User: The target is the ribosomal subunit interface protein from Betaproteobacteria.

Target sequence: MKIDIRSQGITVSDDLREHIERCVNFGLDWAEHDVDRIVVSLSDINGPRGGNDKRCHLRIPLSRMRDVVIEEVACDLQAAIAHAVDRAAGSLERSLSRQREFGPTPVFSAEE

Starting nanobody, numbered sequentially: EVQLVESGGGLVQAGGSLRLSCVASGIKRLSPSMAWYRQPPGNERDWVATIFGPVTSYADSVKGRFTVSRDNAKNTLYLQMNSLEPEDTATYYCWDFRRDIWGQGTLVTVSS

Here is the predicted structure of the unmutated complex.
Amino acid sequence: MKIDIRSQGITVSDDLREHIERCVNFGLDWAEHDVDRIVVSLSDINGPRGGNDKRCHLRIPLSRMRDVVIEEVACDLQAAIAHAVDRAAGSLERSLSRQREFGPTPVFSAEE
Amino acid sequence: EVQLVESGGGLVQAGGSLRLSCVASGIKRLSPSMAWYRQPPGNERDWVATIFGPVTSYADSVKGRFTVSRDNAKNTLYLQMNSLEPEDTATYYCWDFRRDIWGQGTLVTVSS
């Protein structure tokens, strides 16, 4: 599984890169056969009063279904990254489960 | 009726140590992403530490002194606080990212 890290207005230090890689490996390694790469985009968003918010945009390209896209905004970039990966893992699990059970799109995803 | 309950706070001398606990009830397991925050008297809530599985990260002000950990069998998140300083005085909260719930907090007072 390949991790493509992009940034604007944020320096991606070795420590930050390691944090991203560890989060992705823990959260998404279970799907390594379904996912070729993950795009992590980090940016610095200036607040109206000069405060800085950090944005983590995470995209998982998928060949047979819609991409998983998660966006987190927080003052704390490490927490935003961990939370984004956690949410993406949940979304991916639901999407892959749906694909296995219901090839063509059914009206309901849950059993009746 | 999912609840997080912090405990272990109290009065401690500078240089001392405390171990905080956050116990989850109403659920079978903690979310993969958990965090500790703190709110100093009269101030906003500040990030302290995040744990995502085995991956941990810390605010610069506590790095090397605080350790976050978890015991999934007990549904408990821990914060080991060493070398406490008066500036660490705050109400400490745990946060479950996925469920977006907070505990009620536990007060830590560090005296000179």
């Amino acid at each position: 599984m390949k991790i493509d890290i992009r940034s604007q207005g944020i320096t991606v230090s070795d420590d930050l890169r390691e944090h991203i890689e560890r989060c992705v490996n823990f959260g998404l390694d279970w799907a390594e056969h379904d996912v070729d790469r993950i795009v992590v985009s980090l940016s610095d968003i200036n607040g109206p009063r000069g405060g800085n918010d950090k944005r983590c945009h995470l995209r998982i390209p998928l060949s047979r279904m819609r991409d998983v896209v998660i966006e987190e905004v927080a003052c704390d970039l490490q927490a935003a990254i961990a939370h984004a990966v956690d949410r993406a893992a949940g979304s991916l699990e639901r999407s892959l489960s749906r694909q296995r059970e219901f090839g063509p799109t059914p009206v309901f995803s849950a059993e009746e | 009726e999912v609840q997080l309950v912090e405990s272990g706070g109290g009065l401690v001398q500078a240089g001392g140590s405390l171990r905080l606990s956050c116990v989850a009830s109403g659920i079978k397991r903690l979310s993969p992403s958990m965090a500790w925050y703190r709110q100093p008297p009269g101030n906003e809530r500040d990030w302290v530490a995040t744990i995502f599985g085995p991956v941990t990260s810390y605010a610069d002000s506590v790095k090397g002194r605080f350790t976050v950990s978890r015991d999934n069998a007990k549904n408990t998140l821990y914060l080991q606080m060493n070398s406490l300083e008066p500036e660490d005085t705050a109400t400490y909260y745990c946060w479950d990212f996925r469920r977006d719930i907070w505990g009620q907090g536990t007060l830590v007072t560090v005296s000179s």

Advisor: Every structure and every effect on binding here is a computed prediction, not a measurement.

User: What happens with P54M in the binder's CDR2 and F97H in its CDR3?

Advisor: Predicted affinity falls, and the starting design remains the parent. In that design, P54 rests against target F26 and hydrogen bonds through its backbone to target R22, while F97 meets target H83 with both packing and a backbone hydrogen bond. The variant cannot be placed reliably, so neither swap can be singled out.

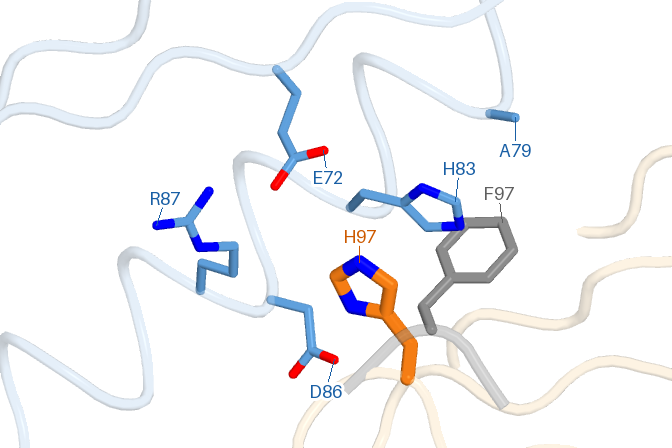
F97H near target E72, H83 and R87, with the old side chain gray, the new one orange and target residues blue. Dashes in these pictures mark polar contacts in a single prediction; a bond that most other predictions lack is treated as absent in the text.

User: How about P32N in CDR1, together with P54I and F97I?

Advisor: This step is predicted to be strongly deleterious and is dropped. The parent's P32 lies against target D86, but the variant's binding position is uncertain. Replacing both prolines may loosen their loops, although the effect of F97I cannot be separated from that.

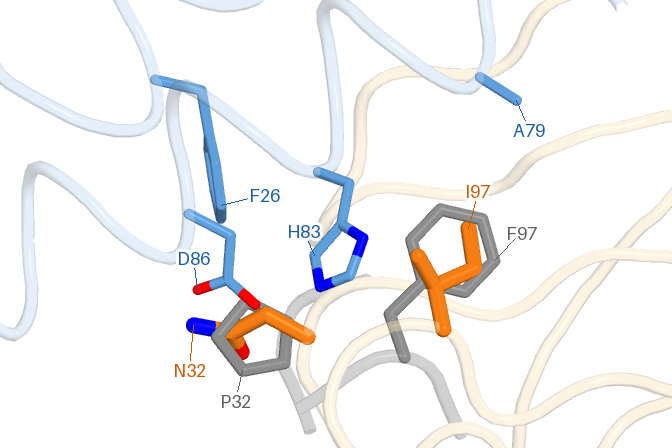
F97I and P32N, shown with target F26, H83 and D86.

User: What does S57I do in CDR2?

Advisor: Predicted affinity rises sharply, making this the new parent. Serine touches only target Q78, whereas isoleucine keeps that contact and reaches H19 on another target helix. The binder's framework W47 also gains contact with target C75. The larger, nonpolar side chain probably fills space between the helices that serine leaves open.

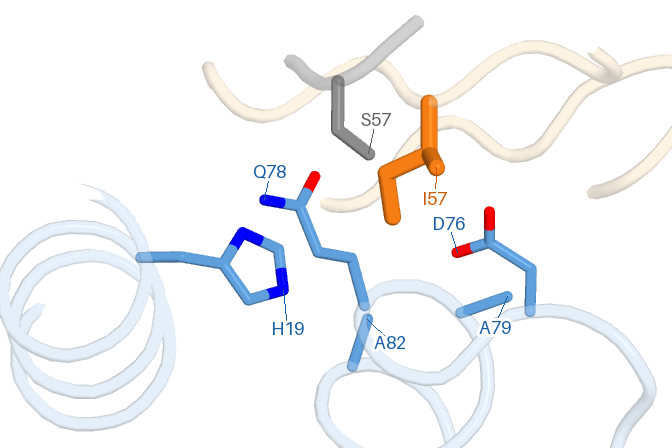
S57I beside target H19, Q78 and A82.

User: And P32I, P54M and F97Y together?

Advisor: The combination is predicted to be highly deleterious, so the parent stays. There, P32 only grazes target F26 and D86, P54 meets target R22 and F26, and F97 lies against target E72, H83 and R87. No dependable arrangement emerges for the variant. Both prolines are again replaced, so this says little about tyrosine itself.

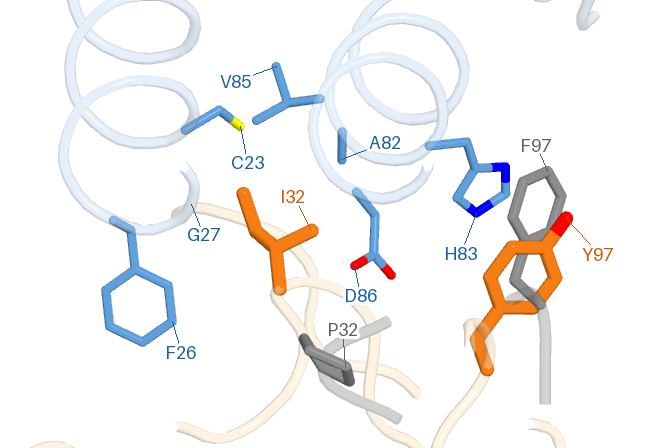
P32I and F97Y, with target F26, H83 and D86.

User: What about F97R alone?

Advisor: Predicted affinity drops steeply, and F97 is retained. Arginine forms a salt bridge with target E72 and still touches H83, but loses R87. Although binder P32 gains contact with target F26, binder S33 loses its backbone hydrogen bond to target D86, and W47 leaves target C75. A positive charge near target R87 may be unwelcome, and the salt bridge does not appear to repay the losses.

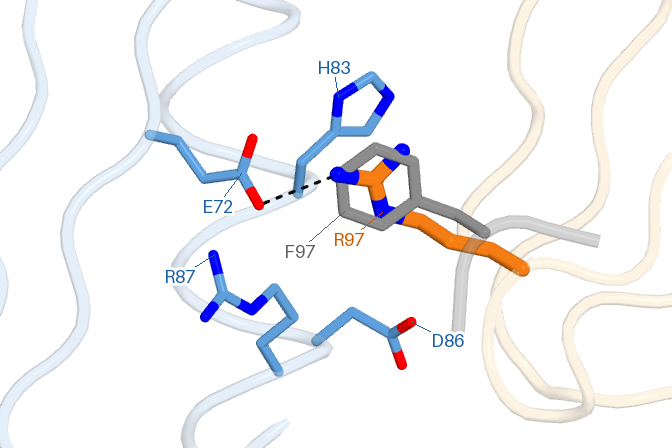
F97R among target E72, H83 and R87.

User: Suppose P32S is combined with T50E and F52W in CDR2?

Advisor: That is predicted to be severely deleterious and is not kept. The parent's T50 hydrogen bonds to target H83, and its F52 nestles among target C23, F26, G27, A82, V85 and D86. The variant has no trustworthy placement. Tryptophan might overfill that mostly nonpolar pocket, or glutamate might be repelled by target D86, but neither is tested alone.

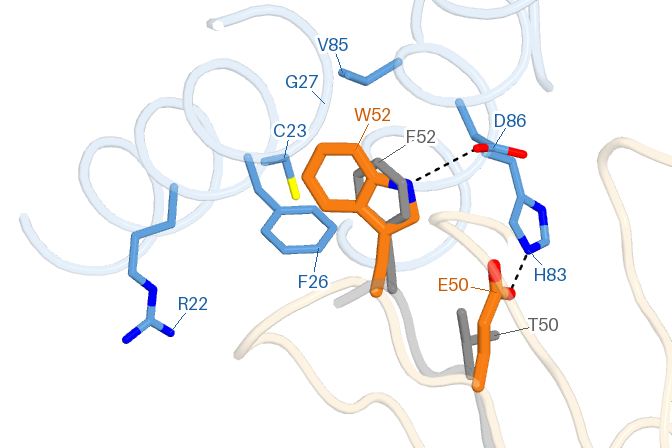
F52W and T50E, with target C23, F26, H83, V85 and D86.

User: How does G53V fare in CDR2?

Advisor: Predicted affinity falls a long way, leaving the parent unchanged. G53 only brushes target F26, yet with valine the complex cannot be modelled with confidence. Glycine allows backbone angles that other residues resist, so it may shape the turn between binder F52 and P54.

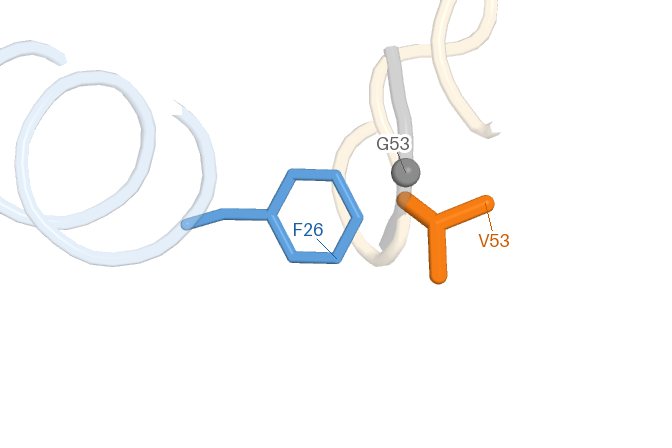
G53V next to target F26.

User: What about V55I in CDR2 with F97I?

Advisor: The pair is predicted to be beneficial and becomes the parent. I55 covers target R22 and C23, as valine does, with a little more nonpolar bulk. I97 gives up target E72, keeps H83 and R87, and adds a backbone hydrogen bond to R87. Binder S33 gains a hydrogen bond to target D86, and binder R98 settles against target D86 and G90. Either swap, or both, could account for the gain.

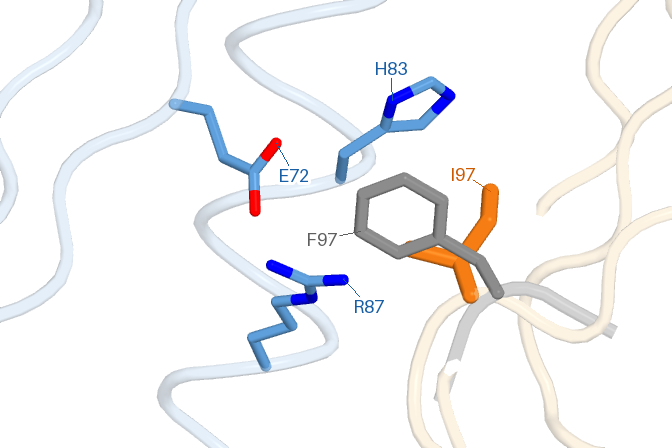
F97I alongside target E72, H83 and R87.

User: What is the effect of G53S?

Advisor: Predicted affinity falls, so glycine stays. Serine skims target F26 just as glycine does, but firmer contact with that ring passes from binder F52 to I55. Even a small side chain seems to shift the loop, consistent with a structural role for glycine.

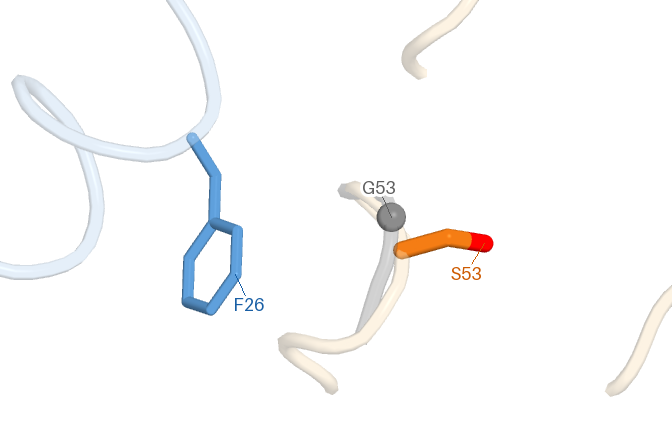
G53S beside target F26.

User: And S33T in CDR1?

Advisor: On its own it is predicted to be deleterious, and the parent stands. Threonine keeps the packing and side-chain hydrogen bond with target D86, but not serine's backbone hydrogen bond. Binder R98 also loses its packing against D86. In this parent, the extra methyl group may disturb the fit around the aspartate.

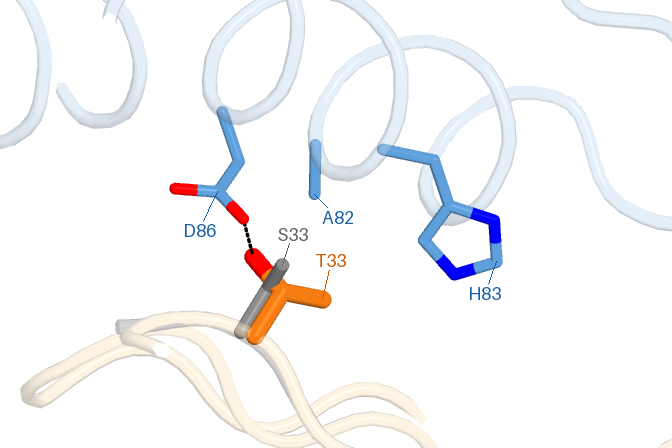
S33T with target A82, H83 and D86.

User: What comes of G53P with I55L?

Advisor: A large fall in predicted affinity rules out the pair. P53 still has only marginal contact with target F26, while L55 keeps target R22 but trades C23 for F26. Binder Y37 and W95 gain contact with target H83, but P32's packing and S33's backbone hydrogen bond with target D86 disappear, as does W47's contact with target C75. This suggests the whole binder shifts, though either swap could be responsible.

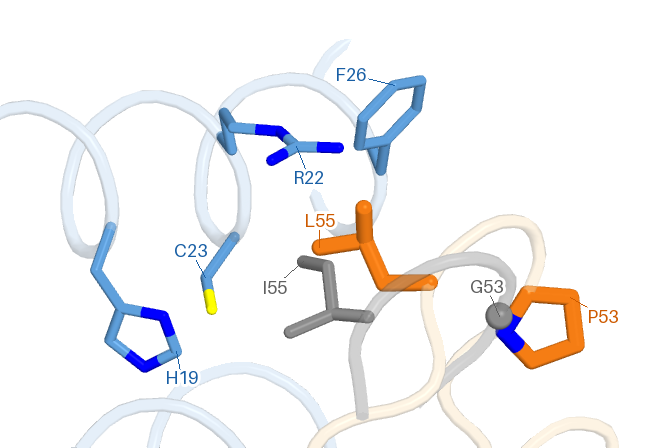
I55L and G53P near target R22, C23 and F26.

User: How does I55Y compare with the parent?

Advisor: It is predicted to be strongly deleterious, so I55 remains. Tyrosine touches target R22 but loses C23. Binder Y37 and W95 again meet target H83, and P32 moves from target D86 to F26. The S33 backbone bond to target D86 and the W47 contact with target C75 are lost. The ring is probably too bulky for a spot that accommodates valine or isoleucine.

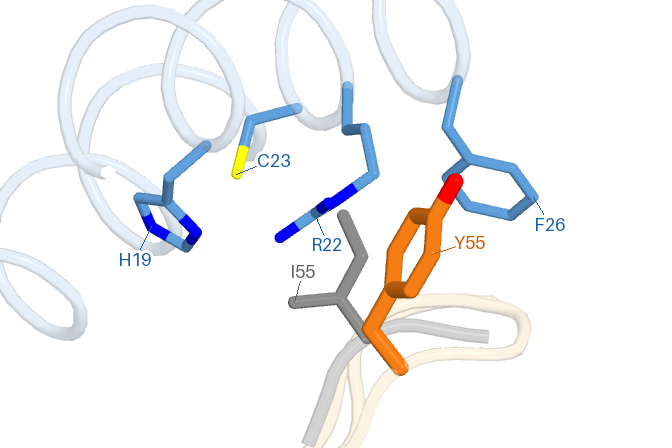
I55Y with target H19, R22, C23 and F26.

User: What about G53R and I57V?

Advisor: Predicted affinity falls sharply, and both are discarded. R53 hardly reaches target F26, and the shorter V57 only grazes target H19 and Q78. Binder P32 and W47 lose target D86 and C75 respectively, and S33 loses its backbone bond to D86. Reduced reach at 57 may contribute, but losing glycine could be enough.

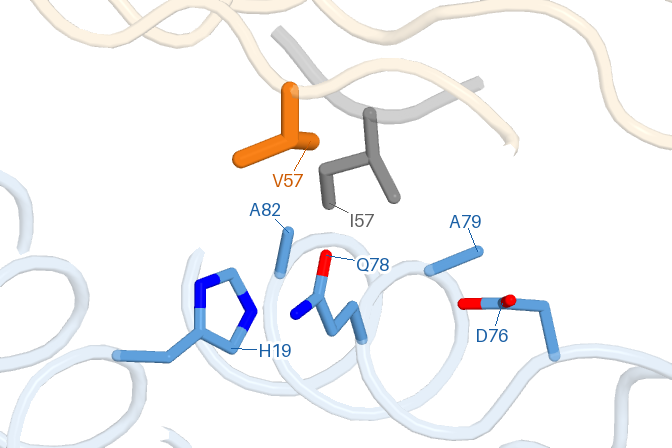
I57V near target H19 and Q78.

User: And P54V with the reversions I55V and I97F?

Advisor: This step is predicted to be very deleterious, and the parent holds. V54 only skims target R22 and F26, whereas proline sits firmly against F26. V55 keeps target R22 and C23, and F97 regains target E72 but lacks the backbone bond to R87. Binder T50 loses its hydrogen bond to target H83, and R98 its packing with target D86 and G90. The missing proline is a plausible cause, though the reversions may share the cost.

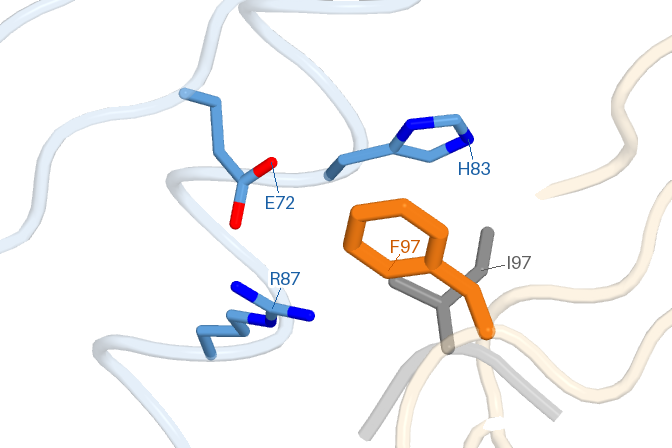
I97F among target E72, H83 and R87.

User: What happens with T50I and I55T?

Advisor: Predicted affinity plunges, so neither is carried forward. Isoleucine cannot make T50's side-chain hydrogen bond to target H83, and threonine puts a polar group where I55 covers target R22 and C23. Both could hurt, but the variant's placement is too uncertain to tell.

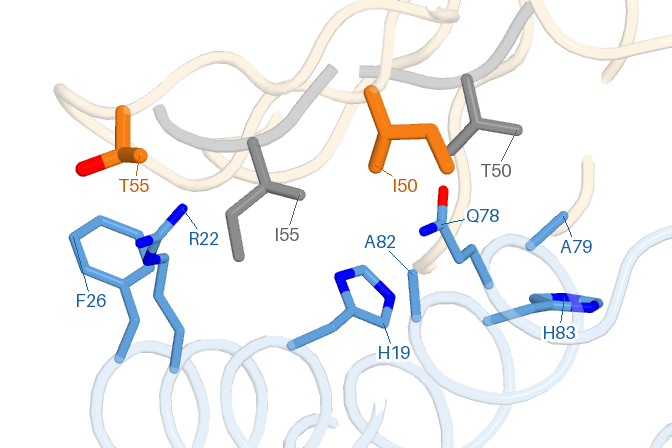
T50I and I55T, with target R22, F26 and H83.

User: How about S33T with I57S?

Advisor: These are predicted to be heavily deleterious together, leaving the parent in place. T33 again keeps its side-chain contacts with target D86 without the backbone bond. S57 makes only faint contact with target H19, D76, Q78 and A79, and binder R98 loses target G90. The fall exceeds that for S33T alone, supporting the value of isoleucine at 57.

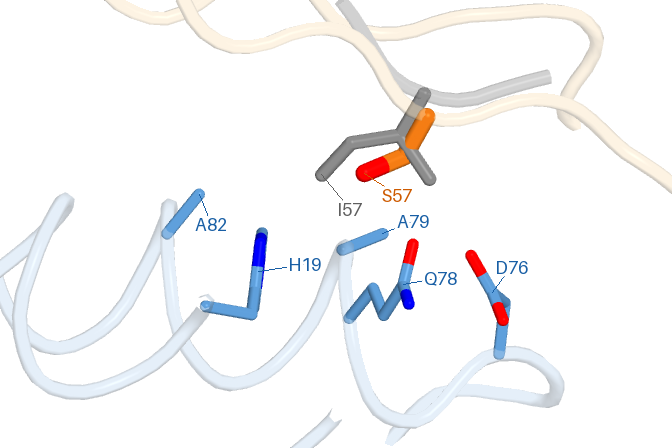
I57S with target H19, D76, Q78 and A79.

User: What about R29F in CDR1, with S33T and I97F?

Advisor: Predicted affinity rises, and this becomes the parent. Neither arginine nor phenylalanine at 29 has a lasting target contact. T33 now makes both backbone and side-chain hydrogen bonds to target D86, though it loses the packing there. F97 gives up the backbone bond to target R87 but spans E72, H83, D86 and R87. Binder W95 gains target H83, while T50 loses its bond to H83, W47 loses target A79 and R98 loses target G90. These mixed changes do not clearly explain the gain. Since S33T alone is unfavorable, its effect may depend on the accompanying swaps, or they may outweigh it.

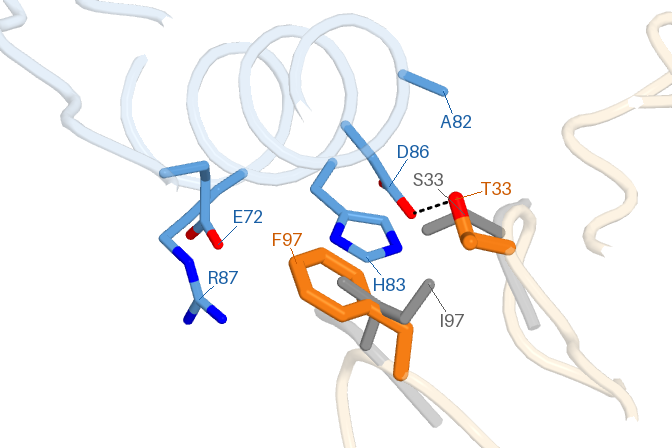
I97F and S33T, with target E72, H83, D86 and R87.

User: And G53W with I57L?

Advisor: The pair is predicted to be strongly deleterious and is set aside. W53 makes fuller contact with target F26, and L57 keeps target H19 and Q78. Binder T33 regains packing with target D86, W47 regains target A79, and T50 its bond to target H83. However, T33's backbone bond and P32's contact with D86 vanish, and W95 leaves H83. Loss of glycine may again distort the loop, so leucine cannot be judged separately.

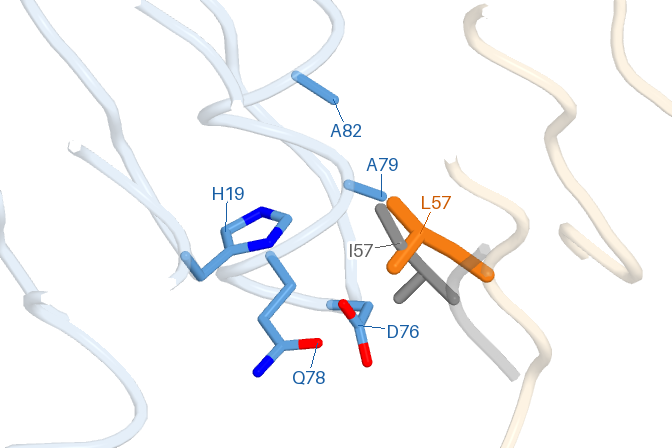
I57L beside target H19, Q78 and A82.

User: Which design is best overall, and what does this target want from a binder?

Advisor: The best carries R29F, S33T, V55I and S57I, with F97 restored. Its interface is confidently modelled, and its predicted affinity is far above that of the start.

Final sequence: EVQLVESGGGLVQAGGSLRLSCVASGIKFLSPTMAWYRQPPGNERDWVATIFGPITIYADSVKGRFTVSRDNAKNTLYLQMNSLEPEDTATYYCWDFRRDIWGQGTLVTVSS

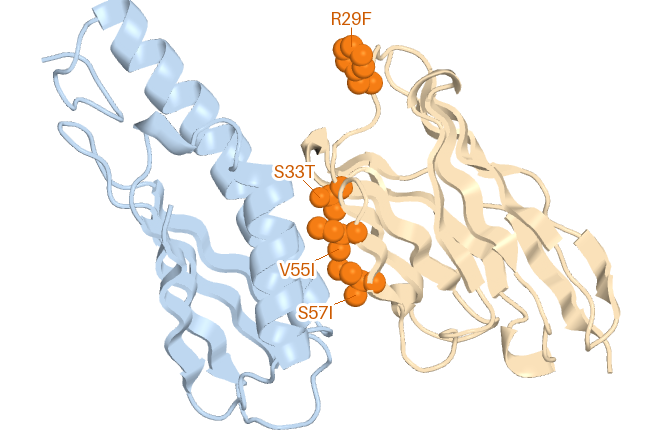
The whole final complex, with the target pale blue, the binder pale orange and side chains that differ from the start as orange spheres.

The predictions favor nonpolar coverage of the target's helices. Binder F52 sits among target C23, F26, A82, V85 and D86, with P54 against target F26 and a compact, branched I55 over target R22 and C23. I57, bridging target H19 and Q78, has the clearest support from a single swap. Framework W47 covers the target loop at C75 and D76.

Target D86 is the polar anchor, taking hydrogen bonds from a small hydroxyl-bearing residue at binder position 33 and a salt bridge from binder R98. Near target H83 and R87, the predictions favor a hydrophobic residue at binder position 97, either phenylalanine or isoleucine depending on the other swaps.

They disfavor replacing binder G53, arginine at 97, tyrosine at 55 and serine at 57. Keeping binder P32 and P54 also looks prudent, although they are only ever changed in combination. A new contact is no guarantee of higher predicted affinity, especially when it comes at the expense of the binder's hold on target D86.